# A nanobody against the ATP synthase delta/epsilon N-terminal domain

The surface this nanobody covers is built mostly of beta strands, with aliphatic side chains lying among polar groups and loop prolines. It belongs to a Chloroflexota protein containing the N-terminal domain of the ATP synthase F1 delta/epsilon subunit. All structures and binding effects described here are computed, not measured.

Target sequence: MATEPIHLVVLTPSEVLLASSQVKQVHAHLADGGSIGILPRHAPLIAETVAAPLTYVDEQGRHTLELEPGILHIDRSGVTVLTSGRSHPAQAAQSPVEQADS

Starting nanobody: QVQLVESGGGLVQPGGSLRLSCAASGRGGSLSNFVFLAWFRQAPGQGLEAVATISPSEGITYYADSVKGRFTISRDNSKNTLYLQMNSLRAEDTAVYYCAAVDSSTPPRPYWGQGTLVTVSS

The predicted pose of the binder on its target:
Amino acid sequence: MATEPIHLVVLTPSEVLLASSQVKQVHAHLADGGSIGILPRHAPLIAETVAAPLTYVDEQGRHTLELEPGILHIDRSGVTVLTSGRSHPAQAAQSPVEQADS
Amino acid sequence: QVQLVESGGGLVQPGGSLRLSCAASGRGGSLSNFVFLAWFRQAPGQGLEAVATISPSEGITYYADSVKGRFTISRDNSKNTLYLQMNSLRAEDTAVYYCAAVDSSTPPRPYWGQGTLVTVSS
Repeated sequence: MATEPIHLVVLTPSEVLLASSQVKQVHAHLADGGSIGILPRHAPLIAETVAAPLTYVDEQGRHTLELEPGILHIDRSGVTVLTSGRSHPAQAAQSPVEQADS
Repeated sequence: QVQLVESGGGLVQPGGSLRLSCAASGRGGSLSNFVFLAWFRQAPGQGLEAVATISPSEGITYYADSVKGRFTISRDNSKNTLYLQMNSLRAEDTAVYYCAAVDSSTPPRPYWGQGTLVTVSS
């Protein structure tokens, strides 16, 4: 299955938090109040992100990074997020719930 | 080996103007080789805030709402320098301003300057 994957990089001033060339999709929350789903060959974009989860899917499944606000950039080379850092879920916010309502 | 060096910060009164510069140098430090370039700022007691961003290859700019209409990001390829023109400065603009760039390596790499202090006070 030769769908061209997304090259996703998440950066802070001091480190690379994530670099993957095997990402199938990315989902991010934007400062305008909306969100964006990014698939391969998405049109170019620059947007400000909010303190919110960044979700991505690869061959290993669905993953989430809790990020501080930043800049999301999409171009032909991929998706780059530059943020001041991760929000620490254990200290900054309760994870929404895997509560057993079922 | 890429280096970014900011300059142009200082003390200014409200309503004044400053132009910040970010000179890029080193192998691979041509502005056209970056995926995007940005100015960030960090006010006392606050986190980093994205201020303005430019994508050279896509010709796209972005400004934070707090600076729209007052700040202009630009570049001068002949001087290999990124600029931030800051007009109508307010006390809230007081911060250390950082130039940042992301290159086209695989994976892309970030570069940050050391920062330049802007103080807006009467």

Numbering is sequential along each chain and follows no antibody scheme. The binder meets the target through its framework and its three binding loops, CDR1, CDR2 and CDR3. Each mutant carries one substitution and is compared with the incumbent, the best design so far.

## CDR3 and the strand from target Val9 to Thr12

S104L, in CDR3, gives a much higher predicted affinity. Ser104 has no lasting contact with the target, whereas Leu104 rests against target Val9. Elsewhere, binder Ser55, Ile60 and Pro110 gain packing with target His73, Leu45 and Pro13, respectively. Leucine probably helps by covering a nonpolar side chain that serine is too short and polar to bury. This mutant becomes the incumbent.

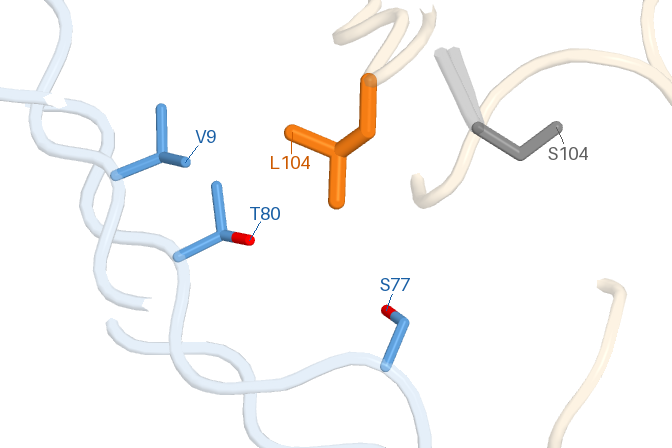
S104L, with the old side chain in gray, the new one in orange, and target Val9, Ser77 and Thr80 in blue. Only one of the repeated predictions is pictured each time, with dashes for its possible hydrogen bonds; a bond that most other predictions lack is treated as absent in the text.

L104Q makes a far poorer predicted binder. Glutamine loses the contact with target Val9 and forms no steady replacement, while binder Phe36 and Val102 part from target Ile71 and Leu82, respectively. Glutamine has ample reach but a polar tip, which suggests that nonpolar character matters here as well as length. Leu104 stays.

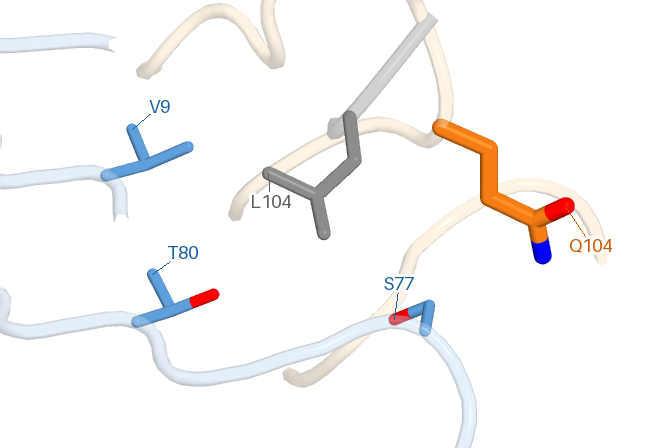
L104Q beside target Val9, Ser77 and Thr80.

P110S, later in CDR3, is favored by the calculation. The proline ring lies against target Leu11, Thr12 and Pro13; serine exchanges this packing for a hydrogen bond to the Thr12 backbone. Binder Phe40 also gains contact with target Ile71. A small hydroxyl-bearing residue seems to suit this stretch of main chain better than the ring does. Ser110 is carried forward with Leu104.

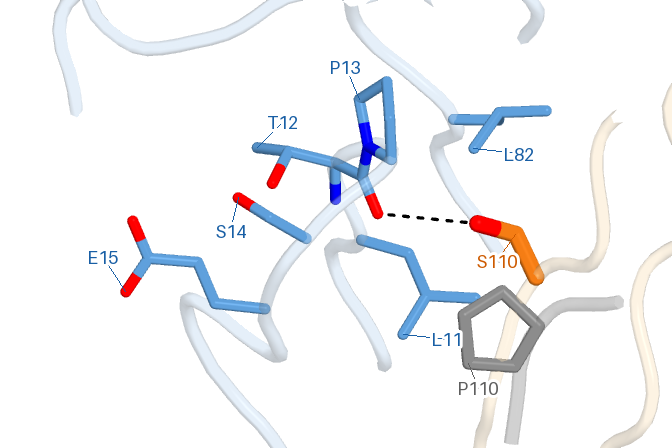
P110S with the target segment from Leu11 to Glu15, and target Leu82.

## CDR2 at target Ile46 and Ile71

T53M is predicted to destabilize the complex greatly. Thr53, in CDR2, touches target Ile46 and Ile71. Methionine keeps both and extends to His73, but binder Ser55 loses its packing against that histidine. The longer side chain may crowd its neighbor, so an added contact need not be a benefit. The incumbent keeps Thr53.

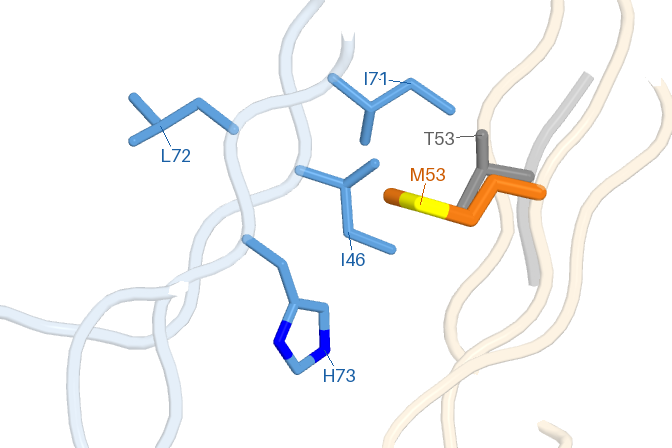
T53M among target Ile46, Ile71, Leu72 and His73.

## Along the CDR3 loop

T106Y leaves predicted affinity about the same. Neither threonine nor tyrosine makes a persistent contact with the target from this position, so the aromatic ring apparently has nothing to cover. Thr106 remains.

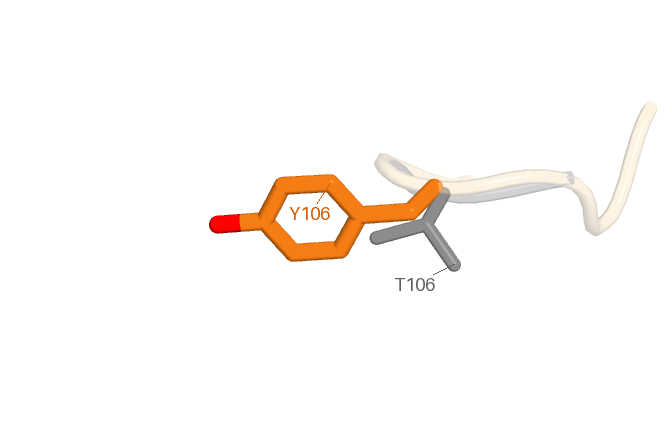
T106Y, with no target residue close enough to be drawn.

With P108I, the calculation shows no clear preference. Proline touches target Val9, and isoleucine touches both Val9 and Val16. Either nonpolar residue seems acceptable beside these valines, and the wider contact brings no evident gain. The substitution is not kept.

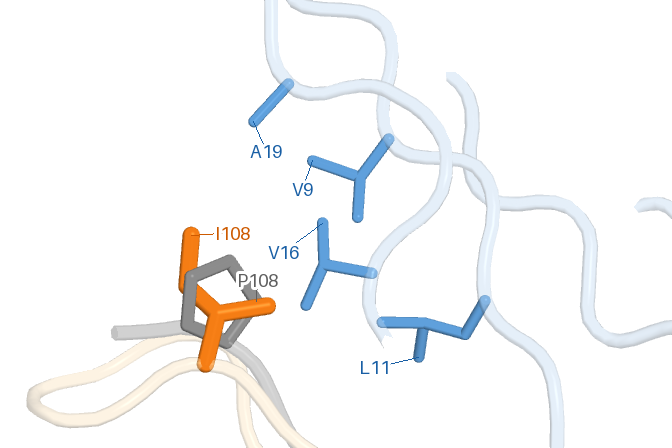
P108I near target Val9, Leu11, Val16 and Ala19.

S110N is strongly disfavored by the calculation. Like serine, asparagine hydrogen-bonds to the backbone of target Thr12, and it also leans on Leu11. Across the interface, binder Tyr62 gains target Ile71 while binder Ala50 loses target Glu48. The hydrogen bond alone is evidently insufficient; fitting the larger amide may shift how the nanobody sits. Ser110 stays.

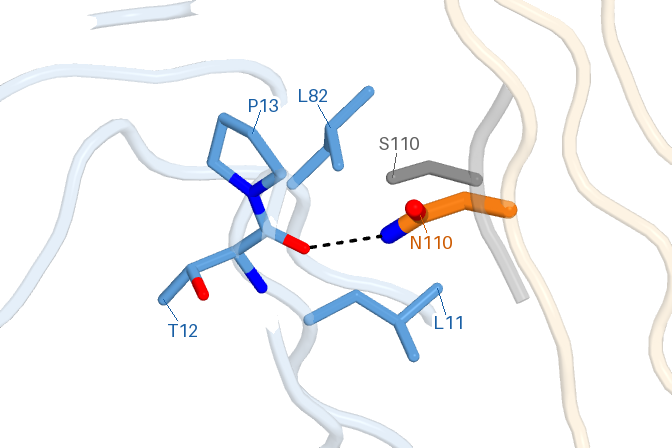
S110N with target Leu11, Thr12, Pro13 and Leu82.

## Polar contacts at target His73 and Thr12

S55L, in CDR2, lowers predicted affinity sharply. Ser55 both touches and hydrogen-bonds to target His73, while leucine keeps only the packing. Binder Glu58 also loses contact with target Pro44 and Asp75. That ends a close approach of like charges with Asp75, but any relief appears outweighed by the lost hydrogen bond and added bulk. Ser55 is retained.

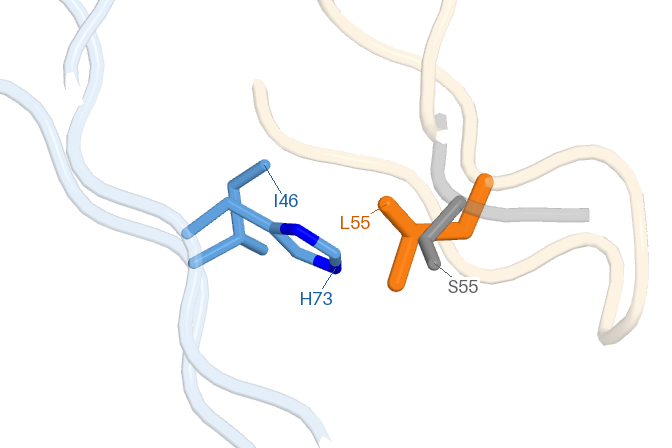
S55L beside target Ile46 and His73.

S110I yields a much poorer predicted binder. Isoleucine gives up the hydrogen bond to target Thr12 and meets Leu82 instead. Binder Ala50 and Thr53 lose target Glu48 and Ile46, respectively, although binder Tyr62 gains target Ile71. A branched hydrocarbon cannot replace a hydroxyl as a partner for backbone, and its size probably adds to the cost. The incumbent stands.

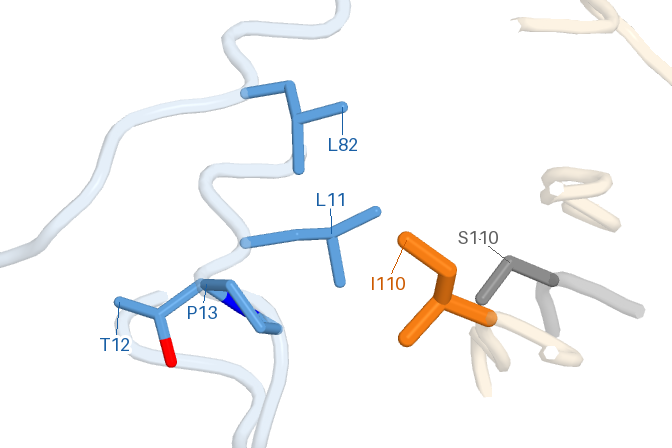
S110I alongside target Leu11, Thr12, Pro13 and Leu82.

For S55Y, predicted affinity is far lower. Tyrosine lies against target Ile46 and His73 without reproducing serine's hydrogen bond, presumably because its hydroxyl sits too far out. Binder Glu58 again loses its packing with target Pro44 and Asp75, and binder Phe36 leaves target Ile71. Together with S55L, this points to a site suited to a short polar residue. Ser55 stays.

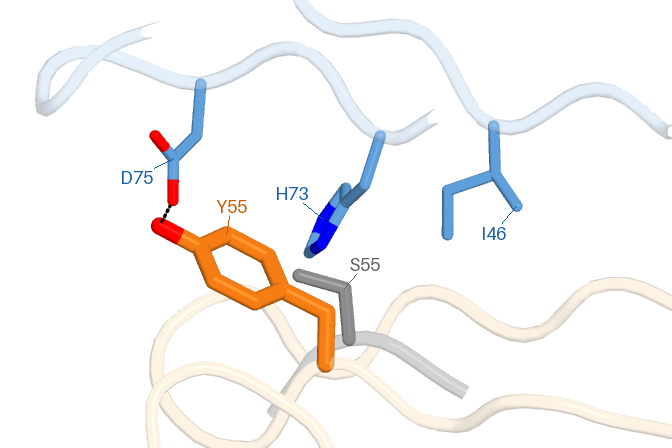
S55Y with target Ile46, His73 and Asp75.

## Nonpolar contacts across the strands

V102W, in CDR3, is heavily disfavored by the calculation. Val102 nestles against target Leu11 and Leu82. The mutant cannot be placed reliably on the target, so the contacts of tryptophan are unknown. Its large ring may simply not fit where valine sits. Val102 is kept.

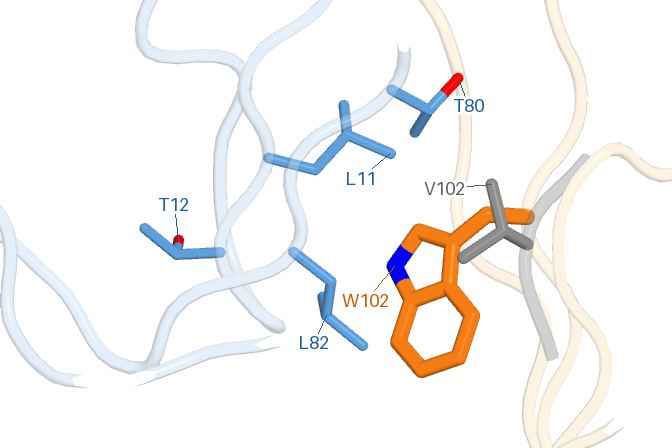
V102W with target Leu11, Thr12, Thr80 and Leu82.

I60P, in CDR2, is predicted to destabilize the complex severely. Isoleucine spans target Pro44, Leu45 and Ile46, whereas proline reaches only Ile46. Binder Ser55 loses its packing with target His73, and binder Glu58 draws away from target Pro44 and the charge of Asp75. Proline covers less surface and restricts the backbone, which may disturb the surrounding loop. Ile60 remains.

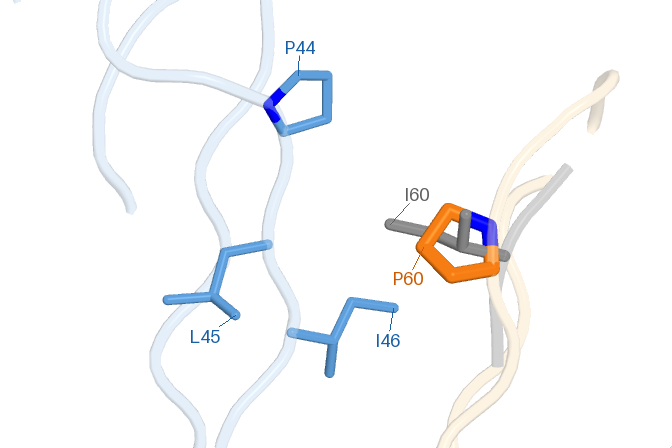
I60P beside target Pro44, Leu45 and Ile46.

F36W, in CDR1, makes a far poorer predicted binder. Phenylalanine fits among target Ile71, His73, Thr80 and Leu82. Tryptophan retains only His73 and hydrogen-bonds to it, while binder Ser55 loses its own bond to that residue. Binder Ala50 and Thr53 also lose target Glu48 and Ile46, though binder Tyr62 gains target Ile71. The larger ring seems to sacrifice broad packing for a bond that the histidine already had from another partner. The incumbent keeps Phe36.

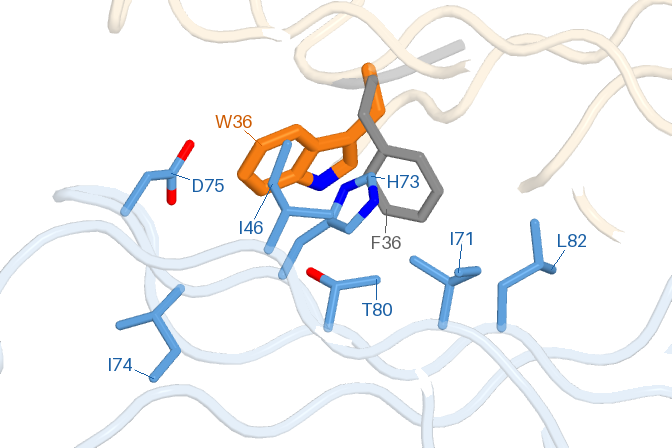
F36W amid target residues including Ile71, His73, Thr80 and Leu82.

## The CDR2 turn

P56V is predicted to stabilize the complex. Neither proline nor valine holds a steady contact with the target, and the changes appear in the neighbors. Binder Ser55 now touches target Ile46, and binder Ser57 settles against target Asp75 and hydrogen-bonds to it. Removing proline's backbone constraint plausibly lets the turn sit more closely. Val56 joins Leu104 and Ser110 in the incumbent.

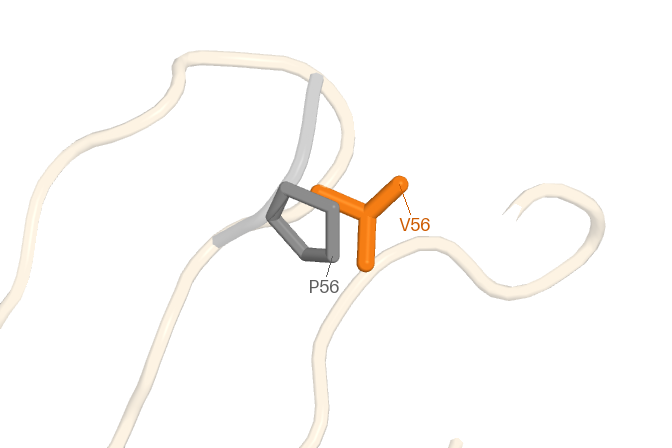
P56V, with no target residue near enough to appear.

## CDR3 beside target Leu11

S110I, now made in the Val56 background, gives a much lower predicted affinity. Isoleucine contacts target Pro13 and Leu82 but forfeits the bond to the Thr12 backbone. Binder Phe36 loses target Ile71 and Leu82; binder Phe40 also loses Ile71, which binder Tyr62 gains. The predicted preference for serine thus holds in both backgrounds, and Ser110 stays.

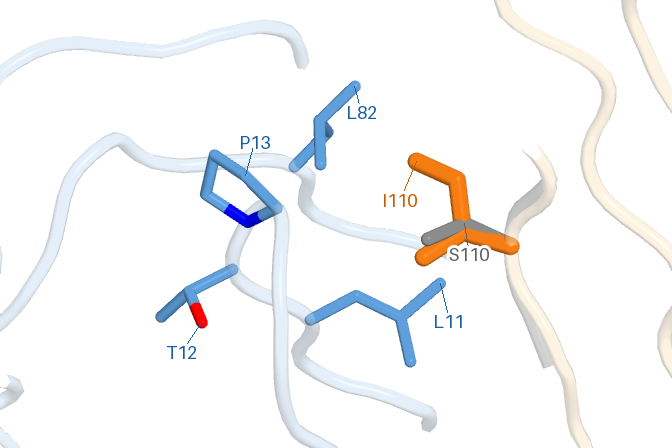
S110I, with the old binder laid onto the new pose, near target Leu11, Thr12, Pro13 and Leu82.

R109S is essentially neutral in the calculation. Arginine and serine each only graze target Leu11, suggesting that neither the long side chain nor its positive charge contributes much at this interface. The incumbent retains Arg109.

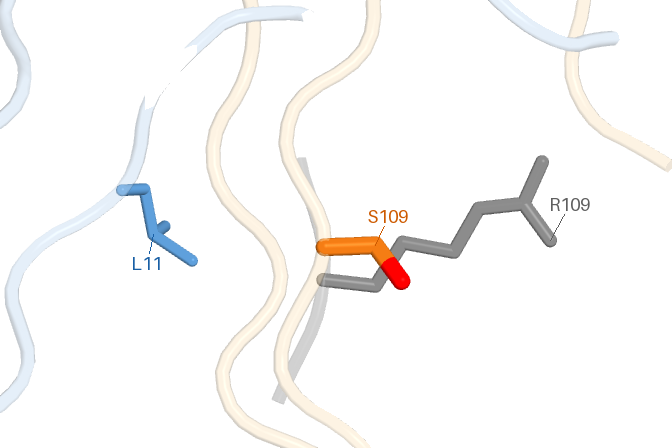
R109S beside target Leu11.

## The patches around target Glu48 and Leu82

Y62P, in CDR2, is strongly disfavored by the calculation. Tyrosine lies along target Ile46, Ala47 and Glu48 and hydrogen-bonds to Glu48; proline keeps only Ile46. Binder Glu49 now comes close to the like-charged target Glu48, and binder Ser57 and Ile60 lose packing with target Asp75 and Leu45, respectively. Lost coverage, the missing hydrogen bond and charge repulsion may all contribute. Tyr62 is kept.

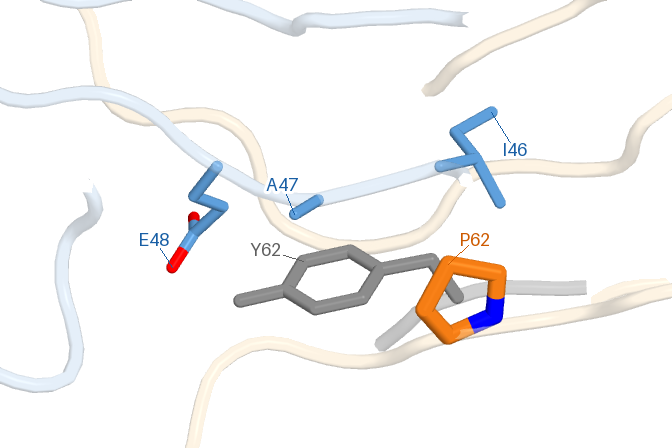
Y62P with target Ile46, Ala47 and Glu48.

V102L, in CDR3, produces a much poorer predicted binder. Valine contacts target Leu11 and Leu82, but leucine holds only Leu11. Binder Phe36 and Phe40 lose target Ile71, which binder Tyr62 gains, and binder Thr53 loses target Ile46. Read alongside V102W, this suggests a tight site where even an extra carbon and a moved branch point upset the fit. Val102 remains.

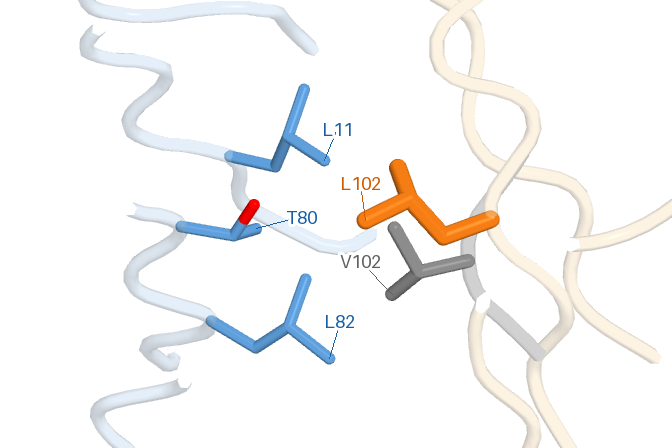
V102L among target Leu11, Thr80 and Leu82.

## The whole interface

The best design overall carries P56V, S104L and P110S. Its predicted affinity is far higher than that of the starting nanobody, and its interface is modelled with confidence.

Final nanobody: QVQLVESGGGLVQPGGSLRLSCAASGRGGSLSNFVFLAWFRQAPGQGLEAVATISVSEGITYYADSVKGRFTISRDNSKNTLYLQMNSLRAEDTAVYYCAAVDLSTPPRSYWGQGTLVTVSS

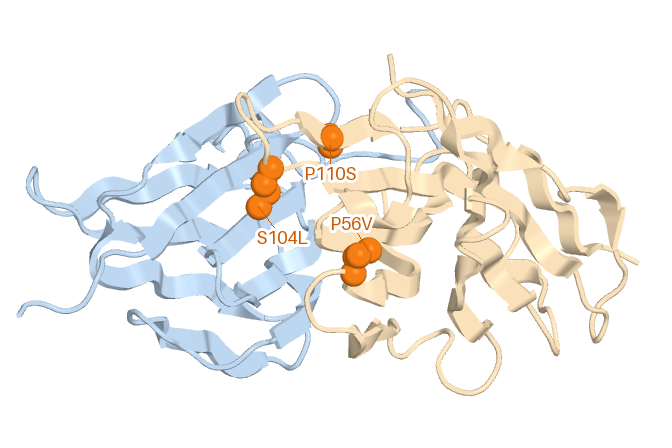
The final complex, with the target in pale blue, the binder in pale orange, and the side chains changed by P56V, S104L and P110S as orange spheres.

The predictions favor closely fitted nonpolar side chains over the target's strands. On the binder, that means leucine at 104 against target Val9, compact valine at 102 against Leu11 and Leu82, phenylalanine at 36 across Ile71, His73, Thr80 and Leu82, and isoleucine at 60 along Pro44 to Ile46. Binder Thr53 supplies a short side chain beside target Ile46 and Ile71. Framework residues Phe40, Leu48, Ala50 and Trp112 extend the binder's footprint, although no mutant tests them.

At the polar sites, the predictions favor hydroxyl-bearing residues of suitable reach: binder Ser55 for target His73, Ser110 for the Thr12 backbone, and Tyr62 for Glu48. They also prefer valine to proline at binder position 56, apparently because it lets Ser57 reach target Asp75. Binder positions 106, 108 and 109 are indifferent to the substitutions tried. The changes to avoid, on these predictions, are extra bulk at binder positions 36, 53, 55, 102 and 110, a polar side chain at 104, and proline at 60 or 62.